# Shaping a nanobody against an HTH-like domain

An aspartate sits in a loop on the surface of an HTH-like domain-containing protein from Sphingomonadales, and our starting nanobody gathers its CDR2 loop around it. Computation supplies all the structures and binding outcomes here; none comes from an experiment.

The target sequence: MQISQLAKILSERVANAGKGERVTQIHLFGIEFADEIGSAANQVVEASDIDNSYATEVRKGMRLAQFVQRR

The starting nanobody: QVQLQESGGGLVQAGGSLRLSCAASGGTLSKYAMGWFRQAPGKEREFVAASQRKLGTTYYADSVRGRFTISRDNAKNTVYLEMNSLKPEDTAVYYCAAQGVGLGPNAGEDEVDFWGQGTQVTVSS

Numbering runs sequentially along each chain, with no antibody scheme. The aspartate is the target's Asp49, and nearby the nanobody's CDR3 lies along the target stretch from Ala15 to Arg22. Each step mutates the parent sequence, the best design so far, and is compared with it. Mutated residues are always the nanobody's, and the partners they touch are the target's.

## 1. What does reversing a CDR3 charge do?

The mutation is Glu111 to Arg. The glutamate packs against Lys19 and hydrogen-bonds to the Gly20 backbone. This is expected to reduce affinity, so the parent stays. The arginine reaches the Ala17 backbone but sits beside Arg22, where like charges probably repel. The nanobody's Tyr59 and Asn106 also lose their hydrogen bonds to Asn16.

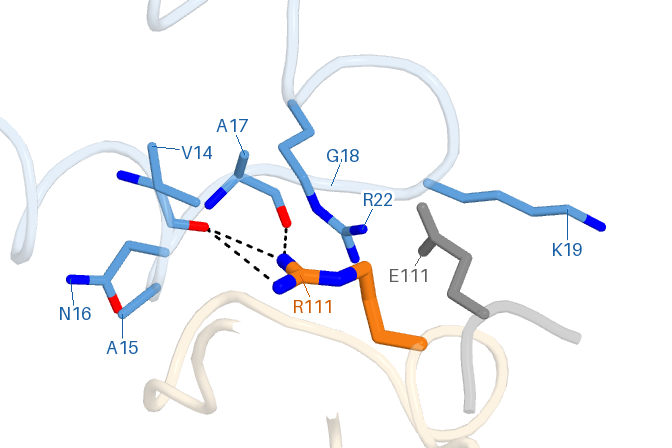
Glu111 to Arg near the target's Ala17, Lys19 and Arg22, with the old side chain gray, the new one orange and the target blue. Each close-up shows one of several predicted models, with close polar atoms joined by dashes; the description keeps to bonds found in a majority of the models.

## 2. How does a pair of new charges fare?

Gln99 to Asp comes with Gly100 to Lys, at CDR3 positions that only graze Arg22 and Asp49, respectively. Together they are expected to enhance affinity, and both carry forward. Asp99 forms a salt bridge with Arg22, while Lys100 packs on Asp51 and bonds to it backbone to backbone. Either could outweigh the contacts lost elsewhere, including the nanobody's Asp110 bridge to Lys19.

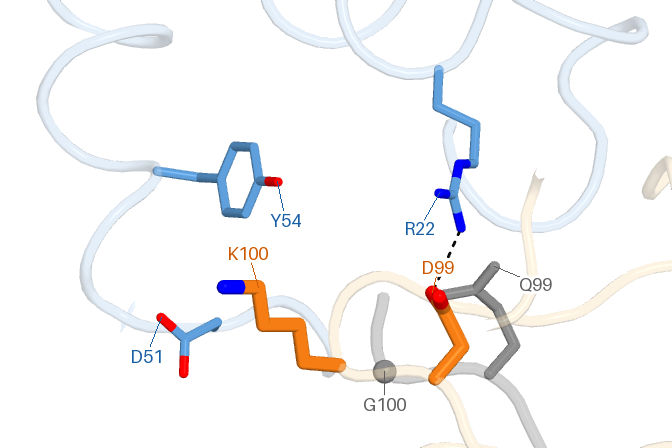
Gln99 to Asp and Gly100 to Lys, with the target's Arg22, Asp51 and Tyr54.

## 3. What if CDR2 shrinks while CDR3 grows?

This step combines Leu55 to Ser, Tyr59 to Ser and Val101 to Trp. Leu55 rests on Lys8 and Asp49, Tyr59 on Ala15 and Asn16, and Val101 on Arg22 and Tyr54. Affinity is expected to drop sharply, and no reliable pose emerges. The serines may give up packing, or the tryptophan may crowd its site.

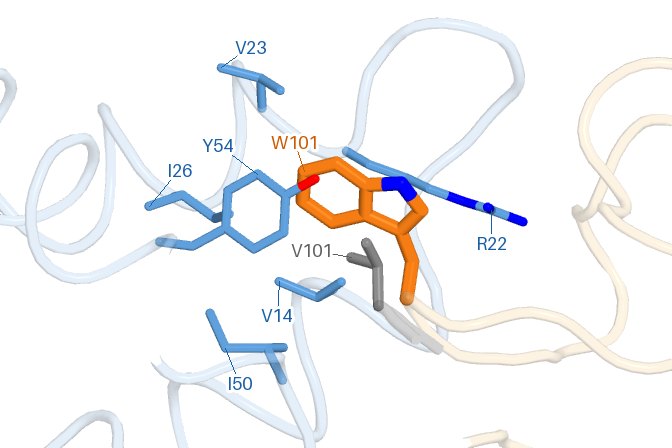
Val101 to Trp, with the target's Arg22, Ile50 and Tyr54.

## 4. What is an aspartate at the edge worth?

Asp110, now only brushing Lys19, goes to Gly. Expected affinity is about the same, and the parent stands. Glycine makes no lasting contact, suggesting the aspartate contributes little here.

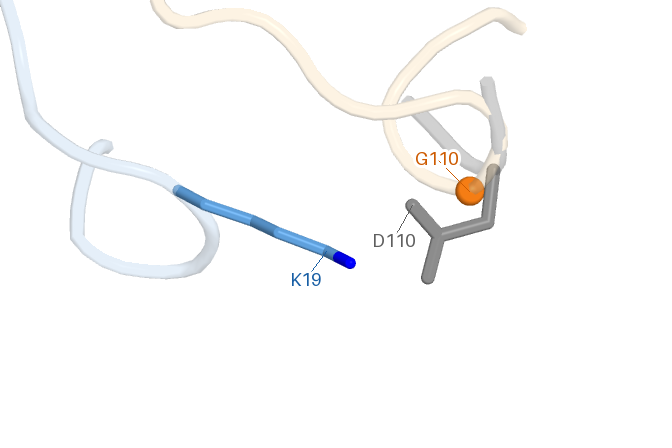
Asp110 to Gly beside the target's Lys19.

## 5. Can the partners of the target's Asn16 change?

Tyr59 to Trp is paired with Asn106 to Ser. Both original residues hydrogen-bond to Asn16, and Asn106 also packs on Gly18. A large reduction in affinity is expected, with no dependable pose. A bulkier ring and a shorter polar side chain may each disturb those bonds.

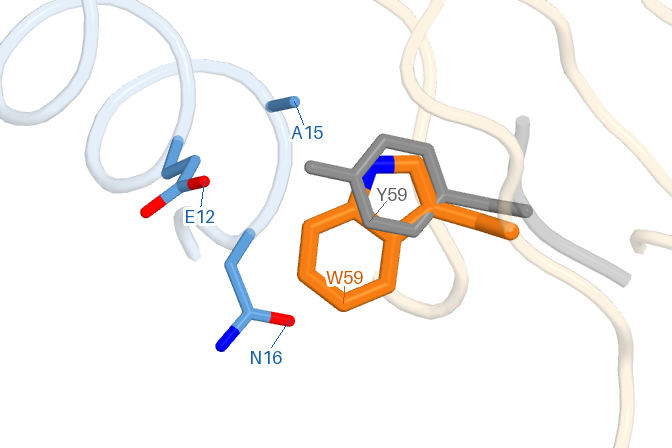
Tyr59 to Trp near the target's Glu12, Ala15 and Asn16.

## 6. What difference does one carbon make?

Val101, packed against Arg22 and Tyr54, becomes Leu. The mutation is expected to enhance affinity and joins the parent sequence. Leucine keeps both partners and also reaches Ile50, so it probably fills this largely hydrophobic patch more completely.

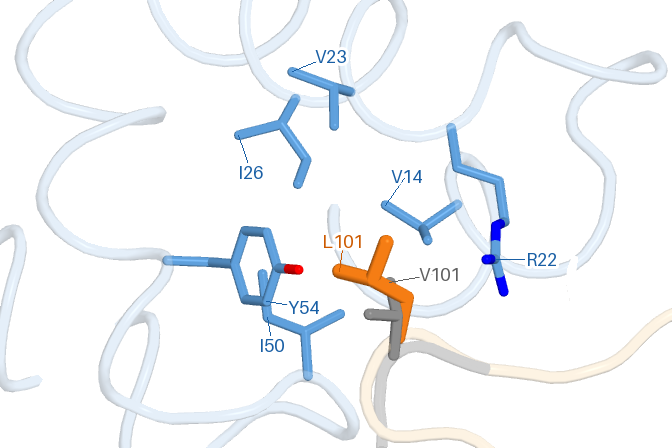
Val101 to Leu among the target's Arg22, Ile50 and Tyr54.

## 7. Does a methyl group in CDR1 matter?

Thr28, which has no steady partner, becomes Ser. Affinity is expected to hold roughly level, so the mutation is set aside. Serine likewise stays clear of the target.

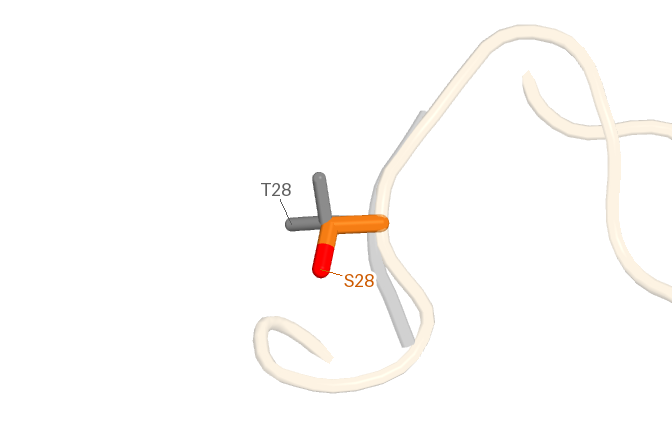
Thr28 to Ser, with no target residue close enough to draw.

## 8. How does histidine compare with longer basic residues?

Arg53 to His accompanies Lys100 to His. Arg53 hydrogen-bonds to the backbone of Asp49 and Ile50, and Lys100 holds Asp51. The pair is expected to reduce affinity greatly. His53 keeps Asp49 but loses Ile50, and His100 trades Asp51 for a hydrogen bond to Tyr54. Shorter and mostly neutral, histidine may suit this acidic loop poorly.

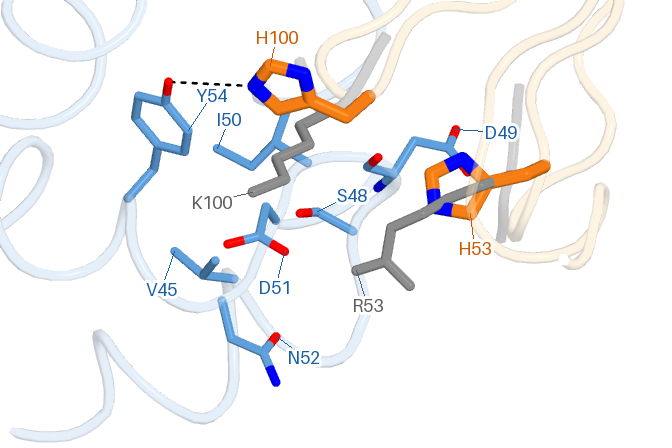
Arg53 to His and Lys100 to His along the target's Asp49, Ile50, Asp51 and Tyr54.

## 9. What if polar and nonpolar change places?

Here Leu101 goes to Gln and Glu111 to Leu. Leu101 lies on Arg22, Ile50 and Tyr54, while Glu111 touches Lys19 and Gly20 and by now has a salt bridge to Arg22. Expected affinity falls steeply. Gln101 loses Ile50, and Leu111 touches only Arg22, without the salt bridge. Both lost hydrophobic packing and lost charge pairing may contribute.

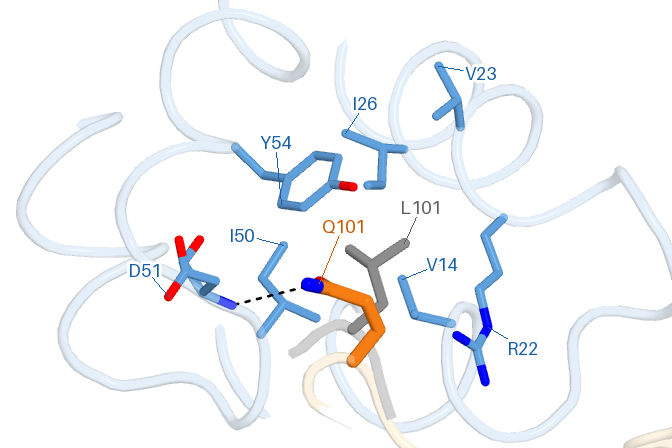
Leu101 to Gln among the target's Arg22, Ile50 and Tyr54.

## 10. What do conservative swaps outside the main interface do?

The mutations are Thr28 to Ser, Leu103 to Ile and Val112 to Ile. Only Leu103 reaches the target, skimming Ala15. The set is expected to enhance affinity and becomes the new parent. The contacts don't explain why: none is gained, and the nanobody's Glu111 loses its bridge to Arg22. Ser28 made little difference alone, so the isoleucines may be shaping CDR3.

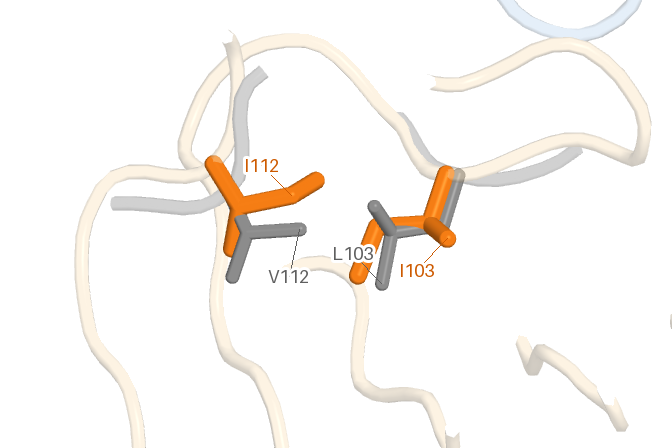
Leu103 to Ile and Val112 to Ile, with no target residue near enough to show.

## 11. What happens when two CDR3 positions revert?

Lys100 returns to Gly and Ile103 to Leu. The lysine packs on Asp51, and the isoleucine hardly meets Ala15. This is expected to reduce affinity, leaving the parent in place. Gly100 keeps the backbone bond to Asp51 but loses the packing, and the nanobody's Leu101 slips off Ile50. Those losses may outweigh the restored bridge from Glu111 to the target's Arg22.

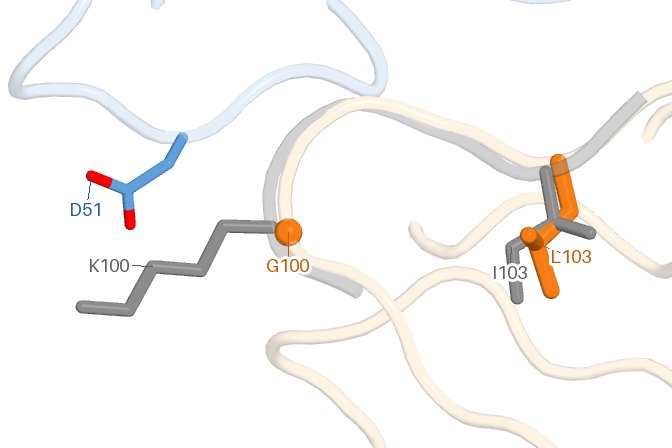
Lys100 to Gly and Ile103 to Leu, with the target's Asp51.

## 12. How does that glycine fare alongside a CDR1 mutation?

Lys100 to Gly, again at the Asp51 contact, comes with Leu29 to Phe, which starts with no steady partner. A much larger reduction in affinity is expected this time. Gly100 again keeps only its backbone bond, and Phe29 makes no lasting contact. The lost packing may matter, but the contacts don't account for the size of the drop.

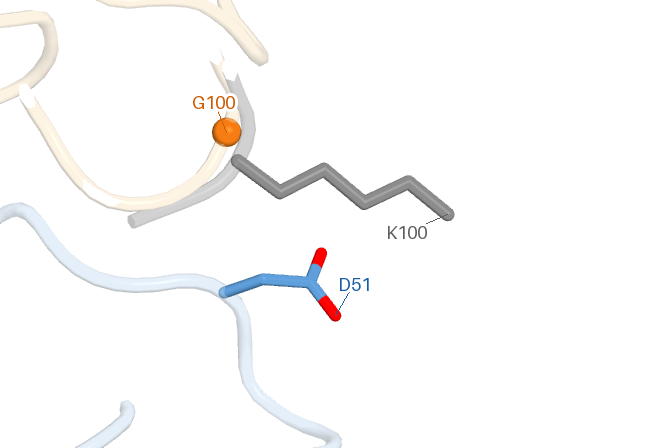
Lys100 to Gly beside the target's Asp51.

## 13. What do two phenylalanines and an asparagine bring?

Arg53 goes to Asn, Tyr59 to Phe and Leu101 to Phe. The originals engage the Asp49 loop, Asn16 and the Ile50 patch, respectively. The combination is expected to reduce affinity severely and yields no trustworthy pose. Shorter reach at 53, a missing hydroxyl at 59 and extra bulk at 101 are all possible causes.

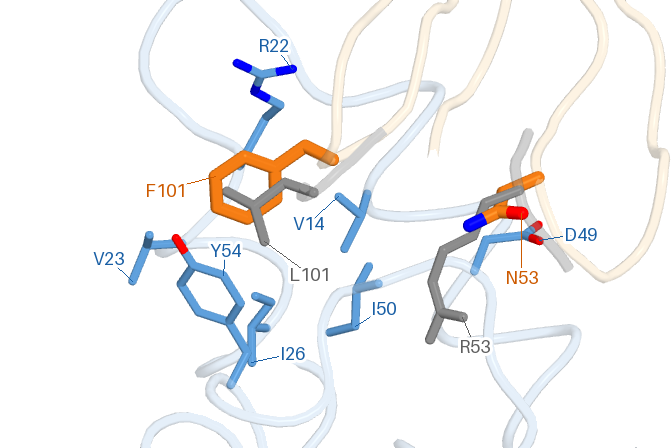
Arg53 to Asn and Leu101 to Phe near the target's Arg22, Asp49, Ile50 and Tyr54.

## 14. Does arginine suit a spot between opposite charges?

Leu55 becomes Arg. The leucine packs on Lys8 and Asp49, and its backbone hydrogen-bonds to Asp49. Even alone, this mutation is expected to reduce affinity substantially. Arginine keeps those contacts, but the nanobody's neighboring Lys54 stops packing on Ala47, Ser48 and Asp49. The longer, charged side chain may unsettle CDR2, especially beside the target's positive Lys8.

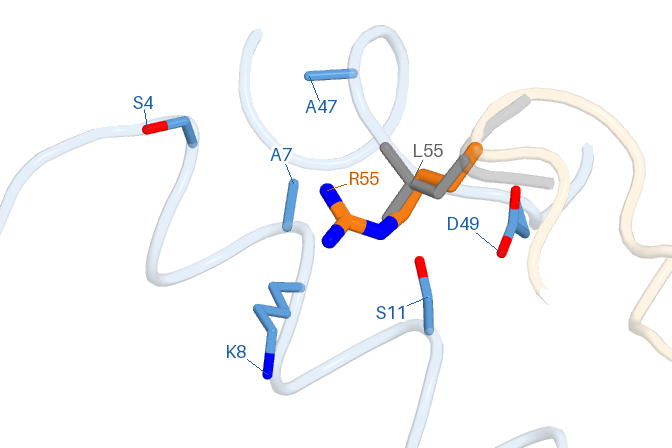
Leu55 to Arg with the target's Lys8, Ala47 and Asp49.

## 15. What does a side chain do at position 104?

Gly104, in glancing contact with Ala15, becomes Asp. Affinity is expected to fall a long way, and the model finds no convincing pose. CDR3 may need glycine's small size or backbone freedom here.

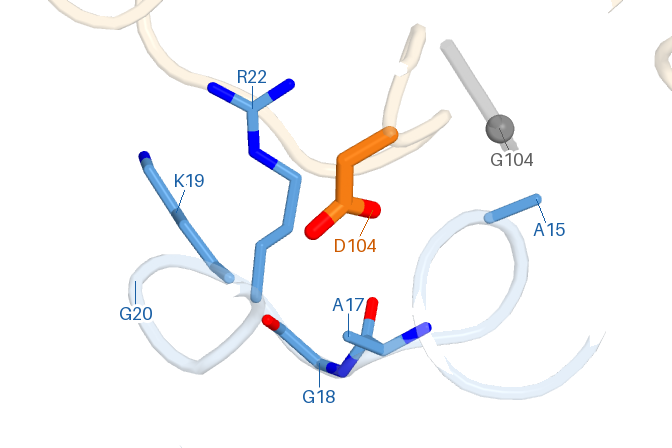
Gly104 to Asp, laid onto the parent's pose near the target's Ala15, Lys19 and Arg22.

## 16. How do mutations across CDR2 and CDR3 combine?

Lys54 to Arg joins Leu101 to Asp and Gly104 to Leu. Lys54 forms a salt bridge with Glu46 and packs along Ala47 to Asp49, Leu101 covers Ile50, and Gly104 grazes Ala15. Expected affinity is far lower, and the pose is unresolved. Losing the glycine again or putting charge on a hydrophobic patch could explain it, so Arg54 cannot be judged separately.

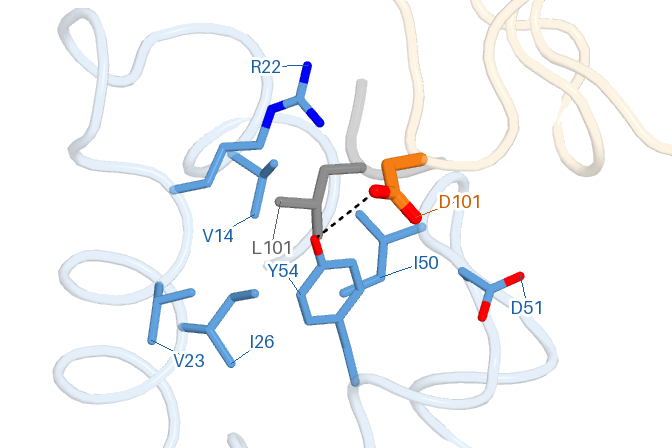
Leu101 to Asp among the target's Arg22, Ile50 and Tyr54.

## 17. What if the residues facing the target's Arg22 change?

Asp99 to Arg is combined with Leu101 to Asn. Asp99 makes a salt bridge to Arg22, and Leu101 packs on it. These mutations are expected to reduce affinity considerably. Arg99 puts positive charge beside Arg22, while Asn101 leaves Arg22 and hydrogen-bonds to the Asp51 backbone. Repulsion is a likely factor, and the nanobody's Tyr59 also loses its packing.

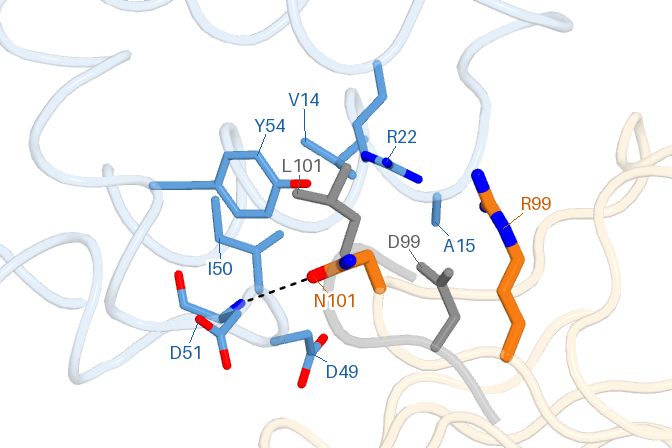
Asp99 to Arg and Leu101 to Asn near the target's Arg22, Ile50, Asp51 and Tyr54.

## 18. What comes of two smaller side chains and a charge swap?

Arg53 goes to Ser, Leu101 to Ala and Glu111 to Lys. Arg53 holds Asp49 and Ile50, Leu101 spans Arg22, Ile50 and Tyr54, and Glu111 lines Lys19, Gly20 and Arg22. A major loss of affinity is expected. Ser53 retains only a bond to Asp49, Ala101 touches only Tyr54, and Lys111 leaves Lys19. Thinner packing and positive charge near a basic stretch may both hurt.

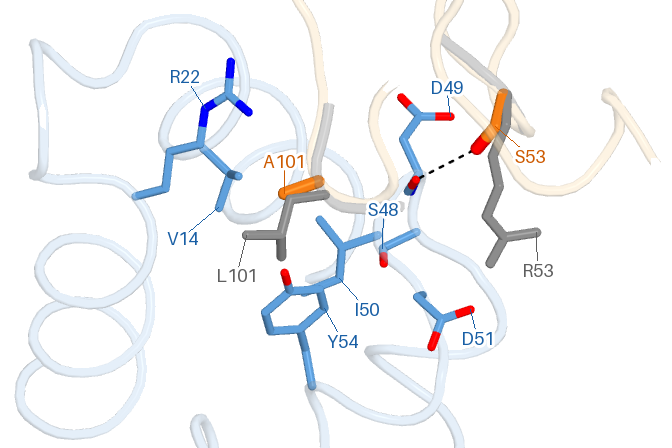
Arg53 to Ser and Leu101 to Ala with the target's Asp49, Ile50 and Tyr54.

## What does this target want?

The best design is the parent from step 10, carrying Thr28 to Ser, Gln99 to Asp, Gly100 to Lys, Val101 to Leu, Leu103 to Ile and Val112 to Ile. Its interface is confidently modelled, and its expected affinity is far above that of the starting nanobody.

The final sequence: QVQLQESGGGLVQAGGSLRLSCAASGGSLSKYAMGWFRQAPGKEREFVAASQRKLGTTYYADSVRGRFTISRDNAKNTVYLEMNSLKPEDTAVYYCAADKLGIGPNAGEDEIDFWGQGTQVTVSS

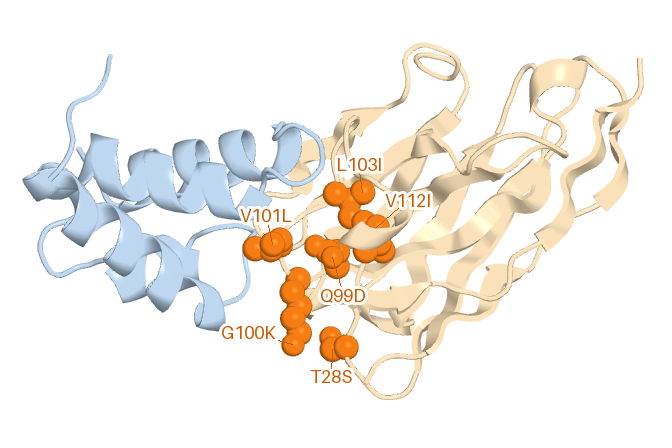
The final complex, with the target pale blue, the nanobody pale orange and side chains that differ from the start as orange spheres.

The predictions favor complementary charge on both sides of the site. The target's acidic stretch from Glu46 to Asp51 suits the nanobody's long, basic Arg53, Lys54 and Lys100, which also make backbone hydrogen bonds there. The target's basic Lys19 and Arg22 suit acidic residues at binder positions 99 and 111.

Between these regions, the target's Ile50 and Tyr54 favor a medium aliphatic side chain at 101, with leucine the best tried. The predictions also favor keeping the nanobody's Leu55 and Gly104, along with Tyr59 and Asn106 as hydrogen-bond partners for the target's Asn16.

They argue against positive charge facing the target's Arg22, arginine at 55 and aspartate at 104. Designs with a tiny, polar or aromatic residue at 101 also fare poorly, though each carries other mutations that may share the blame.